# Antibody mutations at a glutaredoxin interface

The target is glutaredoxin from Arenimonas, possibly a single domain of it: MYTTAVCPYCVAAKNFLKSRGAEWEEVRVDLDLEQRRQMMARTQRTSVPQIFVGETHVGGYDELVALDRAGGLKPLLEGQA

The starting antibody Fv, numbered sequentially along each chain: VH: DVQLQESGPGLVKPSQSLSLTCSVTGYSITSEGYLNWIRQFPGNKLEWMGYITSIGTTEYNPSLKNRVSITRDTSKNQFFLKLNSVTAEDTARYYCTRNWDLDNYWGQGTLVTVSA VL: DIVMTQSQKFMSTSVGDRVSITCKASQNIYINLAWYQQKPGQSPKLLIYSVEFRHTGVPDRFTGSGSGTDFTLTINNMKSEDLADYFCQQSNSLPLTFGAGTKLELK

All structures and binding outcomes here are computed predictions, not measurements.

## The light chain and the target's L33–M40 stretch

Problem: Would swapping the starting design, our first template, for light-chain I31V+F53Y improve binding?

Solution: No, it is a predicted setback, so the template stays. In CDR-L1, the shorter valine keeps target D30, D32 and L33 but loses L31 and R36. In CDR-L2, tyrosine hydrogen-bonds to target R37 and keeps M40, but stops packing against L33, R36 and R37. The new bond apparently cannot repay the lost packing.

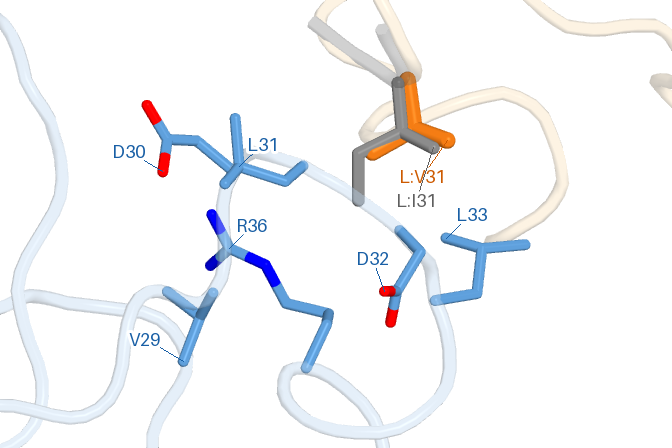
Light-chain I31V beside target D30, L31, L33 and R36, with the old side chain gray, the new one orange and target residues blue. Only one of the repeated predictions is pictured each time, with dashes for its possible hydrogen bonds; the text follows the consensus of the predictions, so the two can differ.

Problem: Should heavy-chain W100V + light-chain E52W go into the next round?

Solution: No; the pair is predicted to undermine binding severely. In the template, W100 of CDR-H3 rests against target Y9 and S47, while E52 of CDR-L2 touches L33 and forms a salt bridge with R37. The variant cannot be placed reliably on the target, so its contacts are unknown. Losing either the large ring or the charge could be responsible.

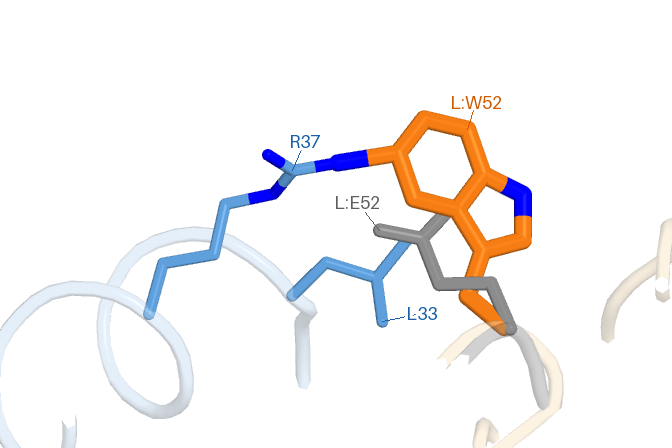
Light-chain E52W with target L33 and R37.

Problem: Is light-chain Y30D+N92T deleterious to binding?

Solution: No, it is predicted to be neutral, and the template stays. Aspartate touches target L31 as tyrosine did, and CDR-L3 position 92 only grazes target V6 either way. Neither original side chain seems essential.

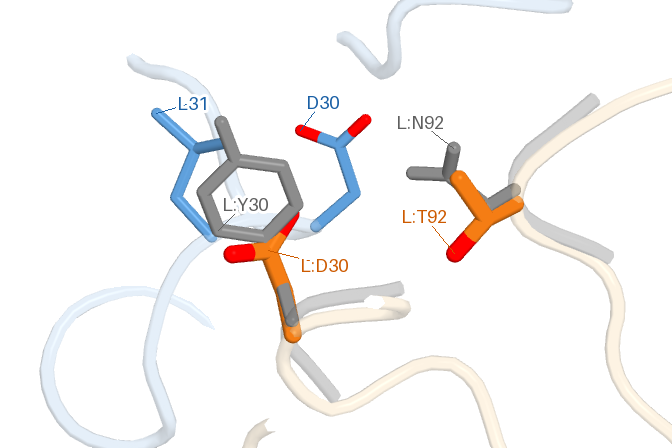
Light-chain Y30D+N92T with target D30 and L31.

## The heavy chain around target P8 and Y9

Problem: With heavy-chain T53I+L102K, does the antibody become less sticky toward the target?

Solution: No, it is predicted to become stickier, and this becomes the template. In CDR-H2, isoleucine extends threonine's contact with target Y9 to P8, offering nonpolar surface to both rings. In CDR-H3, lysine keeps leucine's packing on target T46 and adds a hydrogen bond to the Q44 backbone. Together these seem to outweigh the packing that heavy-chain I55, T57 and D101 lose.

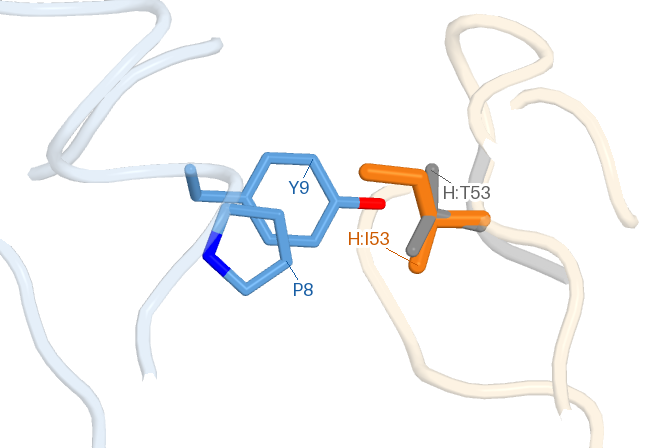
Heavy-chain T53I with target P8 and Y9.

Problem: What happens to binding if we go with heavy-chain E32I+Y51W + light-chain Y49E?

Solution: Predicted binding improves, and all three mutations are carried forward. In CDR-H1, E32 hydrogen-bonded to target Y61 and D62 but held its negative charge near D62 and E63. Isoleucine gives up those bonds, removes the likely repulsion and still packs against Y9 and D62. Heavy-chain W51 reaches target V6 as well as P8. Light-chain framework position 49 trades packing on target M40 and T46 for a salt bridge with R36. Any of these could contribute.

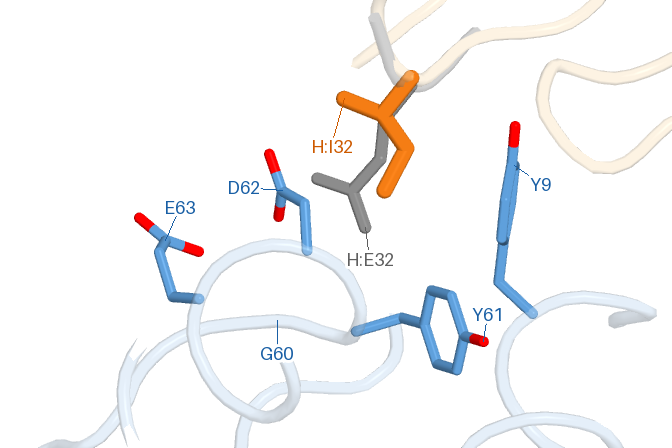
Heavy-chain E32I with target Y9, Y61, D62 and E63.

Problem: Would replacing the template with heavy-chain I32W+W100I + light-chain I31V improve our hit?

Solution: No, it is a large predicted setback, and we keep the template. W32 spreads onto target S47, V48, P49 and G60, but I100 loses Y9 and V31 loses L31. Heavy-chain K102 also lets go of target Q44 and T46, although D101 gains a salt bridge with R45. Extra bulk at 32 apparently cannot make up for the disturbed CDR-H3.

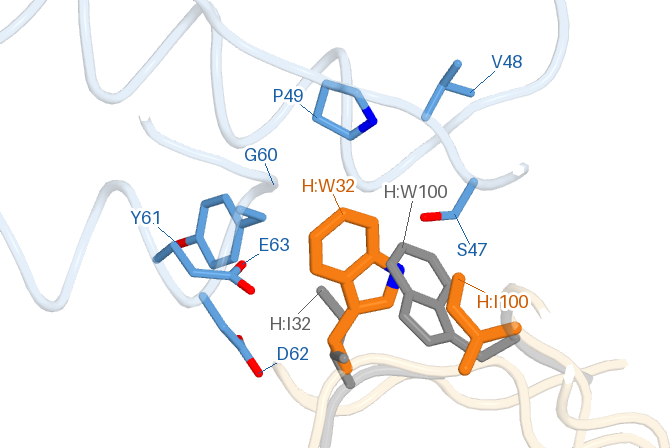
Heavy-chain I32W+W100I with target S47, V48, P49, G60 and D62.

## The second CDR of each chain

Problem: Does light-chain Y30F+S50G+F53S belong in the next round?

Solution: It is optional; predicted binding is about the same, and the template stays. F30 still touches target L31, and position 50 remains marginal. S53 replaces the ring's packing on target L33, R36, R37 and M40 with a hydrogen bond to R36. Light-chain E49 loses its salt bridge, while N32 gains a hydrogen bond to target D30. The new polar contacts may offset the losses.

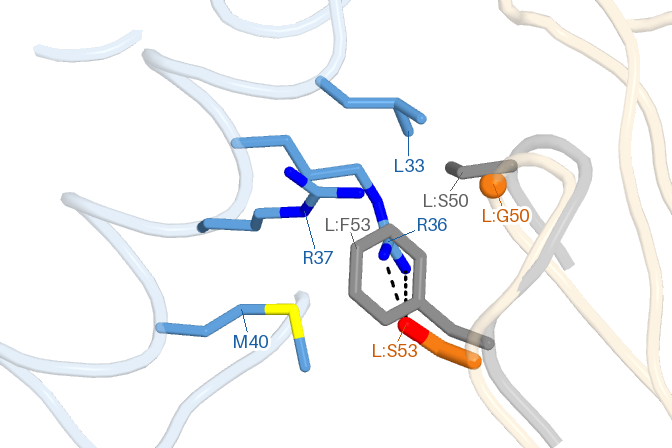
Light-chain F53S+S50G with target L33, R36, R37 and M40.

Problem: Is heavy-chain S54I+I55L + light-chain N92R harmful to binding?

Solution: No; it is predicted to be advantageous and becomes the template. I54 keeps the backbone hydrogen bond to target Y9 and replaces serine's side-chain bond with packing. L55 stays against target Y61, which heavy-chain I32 now reaches too. Better nonpolar coverage of these tyrosines plausibly explains the gain, which comes despite heavy-chain D101 losing target S47 and R92 sitting near the likewise positive target R28.

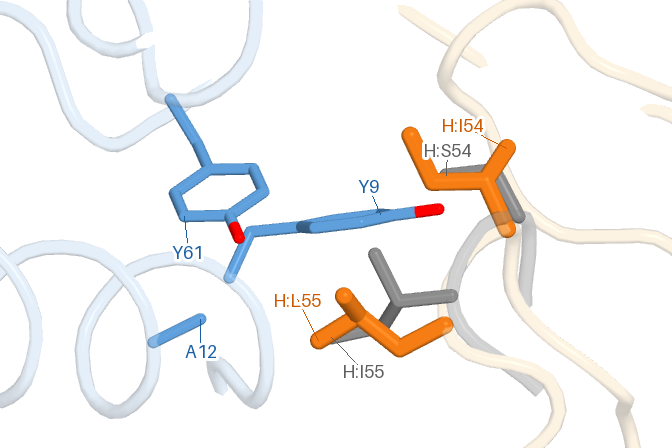
Heavy-chain I55L+S54I with target Y9, A12 and Y61.

## Heavy-chain position 32 and the surrounding interface

Problem: With heavy-chain I32R + light-chain E52D+R92Y, does the antibody grip the target less well?

Solution: Yes, much less well in the prediction, so the template stays. R32 forms salt bridges with target D62 and E63, but abandons Y9 and Y61 and approaches the positive R45. The shorter D52 keeps its bridge to target R37 but loses L33. Y92 removes the like-charge pairing with target R28 while making little contact. Better charge matching seems a poor exchange for the packing lost.

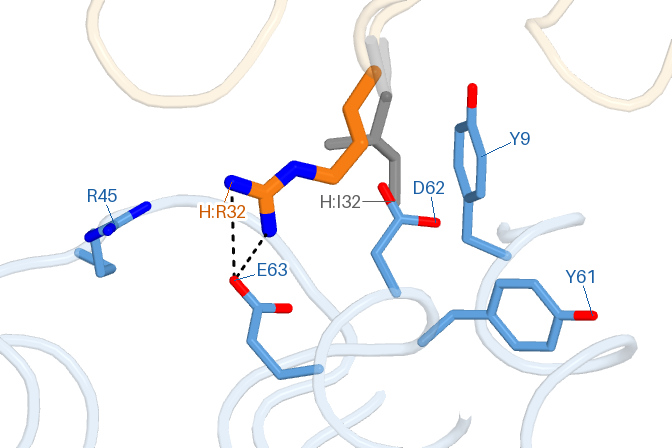
Heavy-chain I32R with target Y9, R45, Y61, D62 and E63.

Problem: What happens if we choose heavy-chain I32S+G33N+L55F?

Solution: Predicted binding gets weaker, and the mutations are dropped. S32 keeps target Y9 and hydrogen-bonds to D62, but loses Y61. N33 only retains glycine's backbone bond to Y9. F55 adds target Y9 and A12 to its Y61 contact. Given these gains, the contacts do not clearly explain the decline.

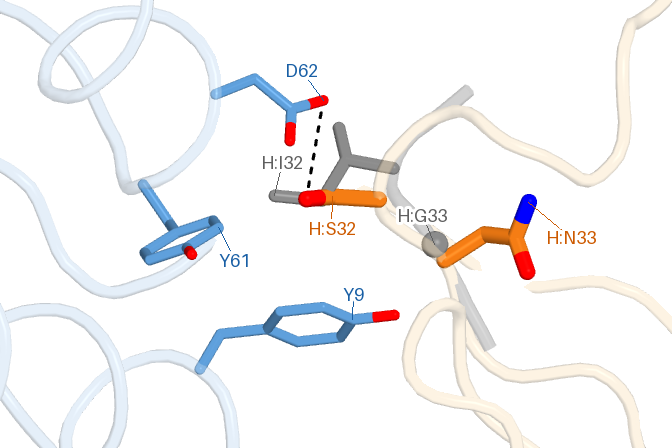
Heavy-chain I32S+G33N with target Y9, Y61 and D62.

Problem: Would heavy-chain Y34R+L55Y + light-chain E52M make a better template?

Solution: No, it is a major predicted setback. Y34 of CDR-H1 lay against target P8 and Y9, whereas arginine finds no stable partner. Y55 keeps target Y61, though heavy-chain I32 loses it. M52 touches target L33 and R37 but cannot form the salt bridge. The missing ring and missing charge are both plausible causes.

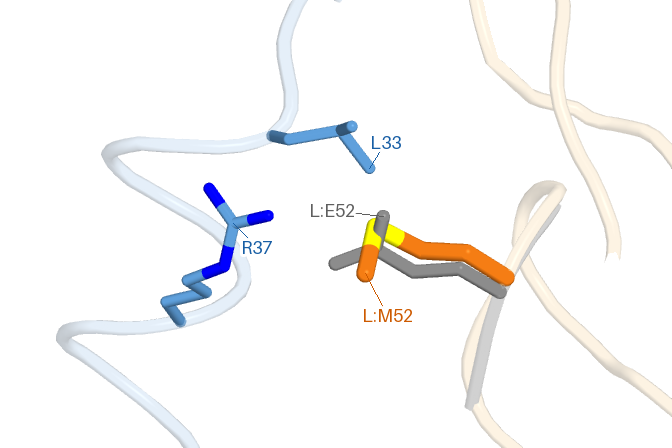
Light-chain E52M with target L33 and R37.

Problem: Should heavy-chain I32R+I53L + light-chain R92H be carried forward?

Solution: No; it is predicted to undermine binding badly. R32 again pairs with target D62 and E63 at the expense of Y9 and Y61, and heavy-chain L55 loses Y61 too. L53 preserves packing on target P8 and Y9, while H92 merely brushes A5 and V6. Uncovering the tyrosines is the likeliest cost, though I32R is never tested alone.

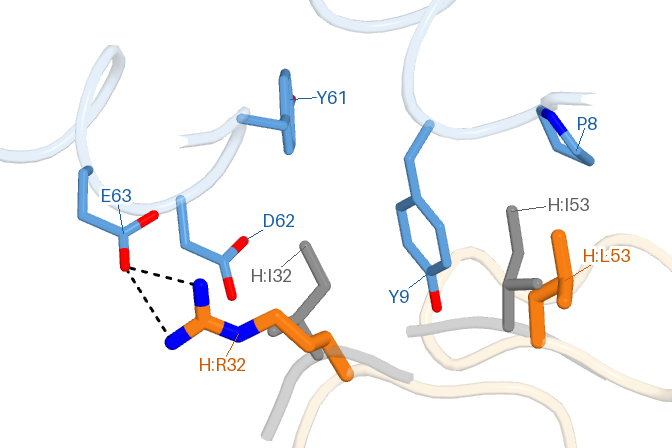
Heavy-chain I32R+I53L with target P8, Y9, Y61, D62 and E63.

## CDR-H1 and the light-chain contacts

Problem: Is heavy-chain G33W + light-chain E49Q+F53W deleterious?

Solution: Yes, strongly so in the prediction, and the template stays. W33 adds bulk but only keeps the backbone bond to target Y9. Neutral Q49 loses the salt bridge with target R36, and W53 holds R37 and M40 but misses L33 and R36. Heavy-chain D101 gains bonds to target S47 and loses one to T46. The weakened hold on R36 may contribute.

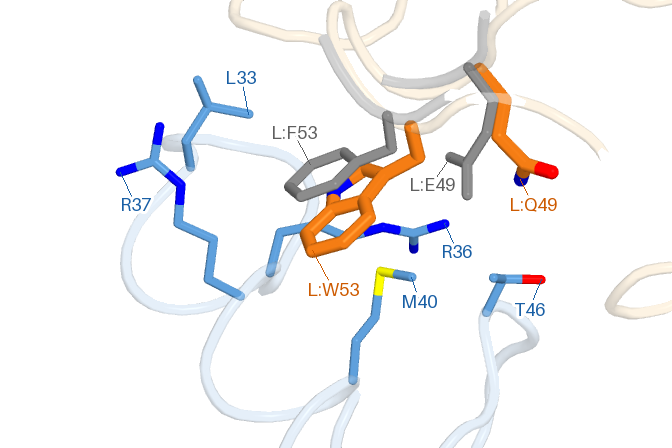
Light-chain F53W+E49Q with target L33, R36, R37, M40 and T46.

Problem: With heavy-chain I32L+G33N + light-chain S91V, does the antibody become less sticky?

Solution: Yes, it is predicted to be far less sticky, so we keep the template. L32 retains target Y9 and D62 but misses Y61. N33 keeps the backbone bond to Y9, and position 91 still only skims target V6. Heavy-chain D101 again trades a T46 bond for bonds to S47. These modest changes hardly explain so large a drop; losing glycine's backbone freedom might matter.

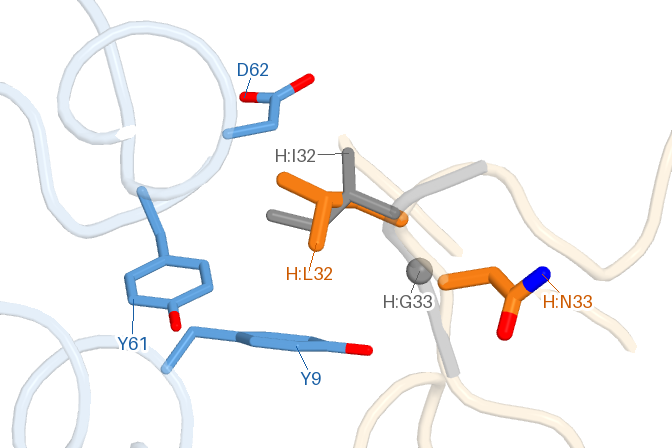
Heavy-chain I32L+G33N with target Y9, Y61 and D62.

Problem: What happens to binding with light-chain I31L+F53G?

Solution: It is predicted to weaken, and the template stays. Leucine keeps packing from target D30 through L33 and gains a backbone hydrogen bond with D30, but loses R36. Glycine forfeits the ring's contacts with target L33, R36, R37 and M40. Unlike serine, it offers no side-chain hydrogen bond in return, which may explain the difference.

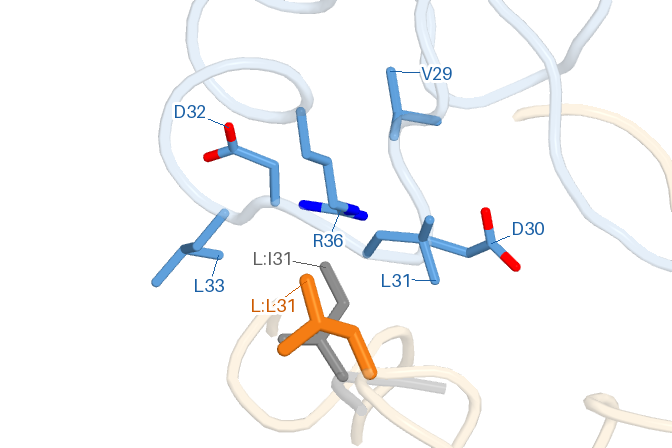
Light-chain I31L with target D30, L31, L33 and R36.

## The whole interface

The best design carries heavy-chain E32I+Y51W+T53I+S54I+I55L+L102K and light-chain Y49E+N92R. It has a confidently modelled interface and is predicted to bind far better than the start.

Its sequence: VH: DVQLQESGPGLVKPSQSLSLTCSVTGYSITSIGYLNWIRQFPGNKLEWMGWIIILGTTEYNPSLKNRVSITRDTSKNQFFLKLNSVTAEDTARYYCTRNWDKDNYWGQGTLVTVSA VL: DIVMTQSQKFMSTSVGDRVSITCKASQNIYINLAWYQQKPGQSPKLLIESVEFRHTGVPDRFTGSGSGTDFTLTINNMKSEDLADYFCQQSRSLPLTFGAGTKLELK

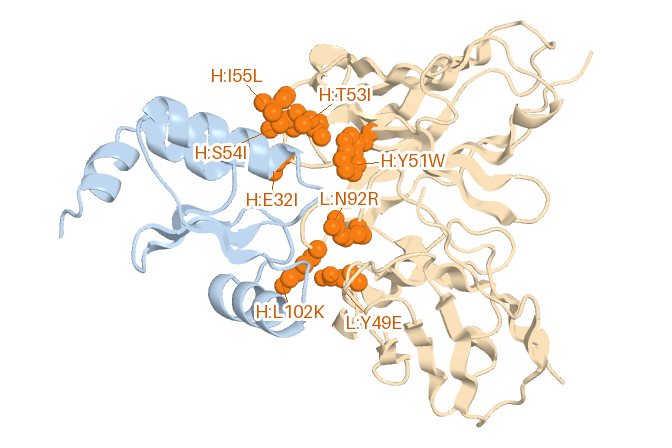
The final complex, with the target pale blue, the antibody pale orange and side chains that differ from the start as orange spheres.

Because mutations come in groups, preferences at single positions are inferences. The predictions favor nonpolar coverage of target V6, P8, Y9 and Y61 by the heavy chain: isoleucines at 32, 53 and 54, leucine at 55, and aromatic rings at 34, 51 and 100. At target Q44–T46, they favor hydrogen bonds from heavy-chain D101 and K102.

On the light chain, they favor acidic E49 and E52 facing target R36 and R37, with I31 and F53 packing around L33. Serine at 53 is tolerated in one combination, and positions 30 and 92 appear more forgiving.

The predictions argue against shrinking heavy-chain W100, enlarging G33, replacing Y34 with arginine or altering light-chain E52. They also discourage either charge at heavy-chain 32: even beside the acidic target D62 and E63, they favor packing against the tyrosines over adding salt bridges.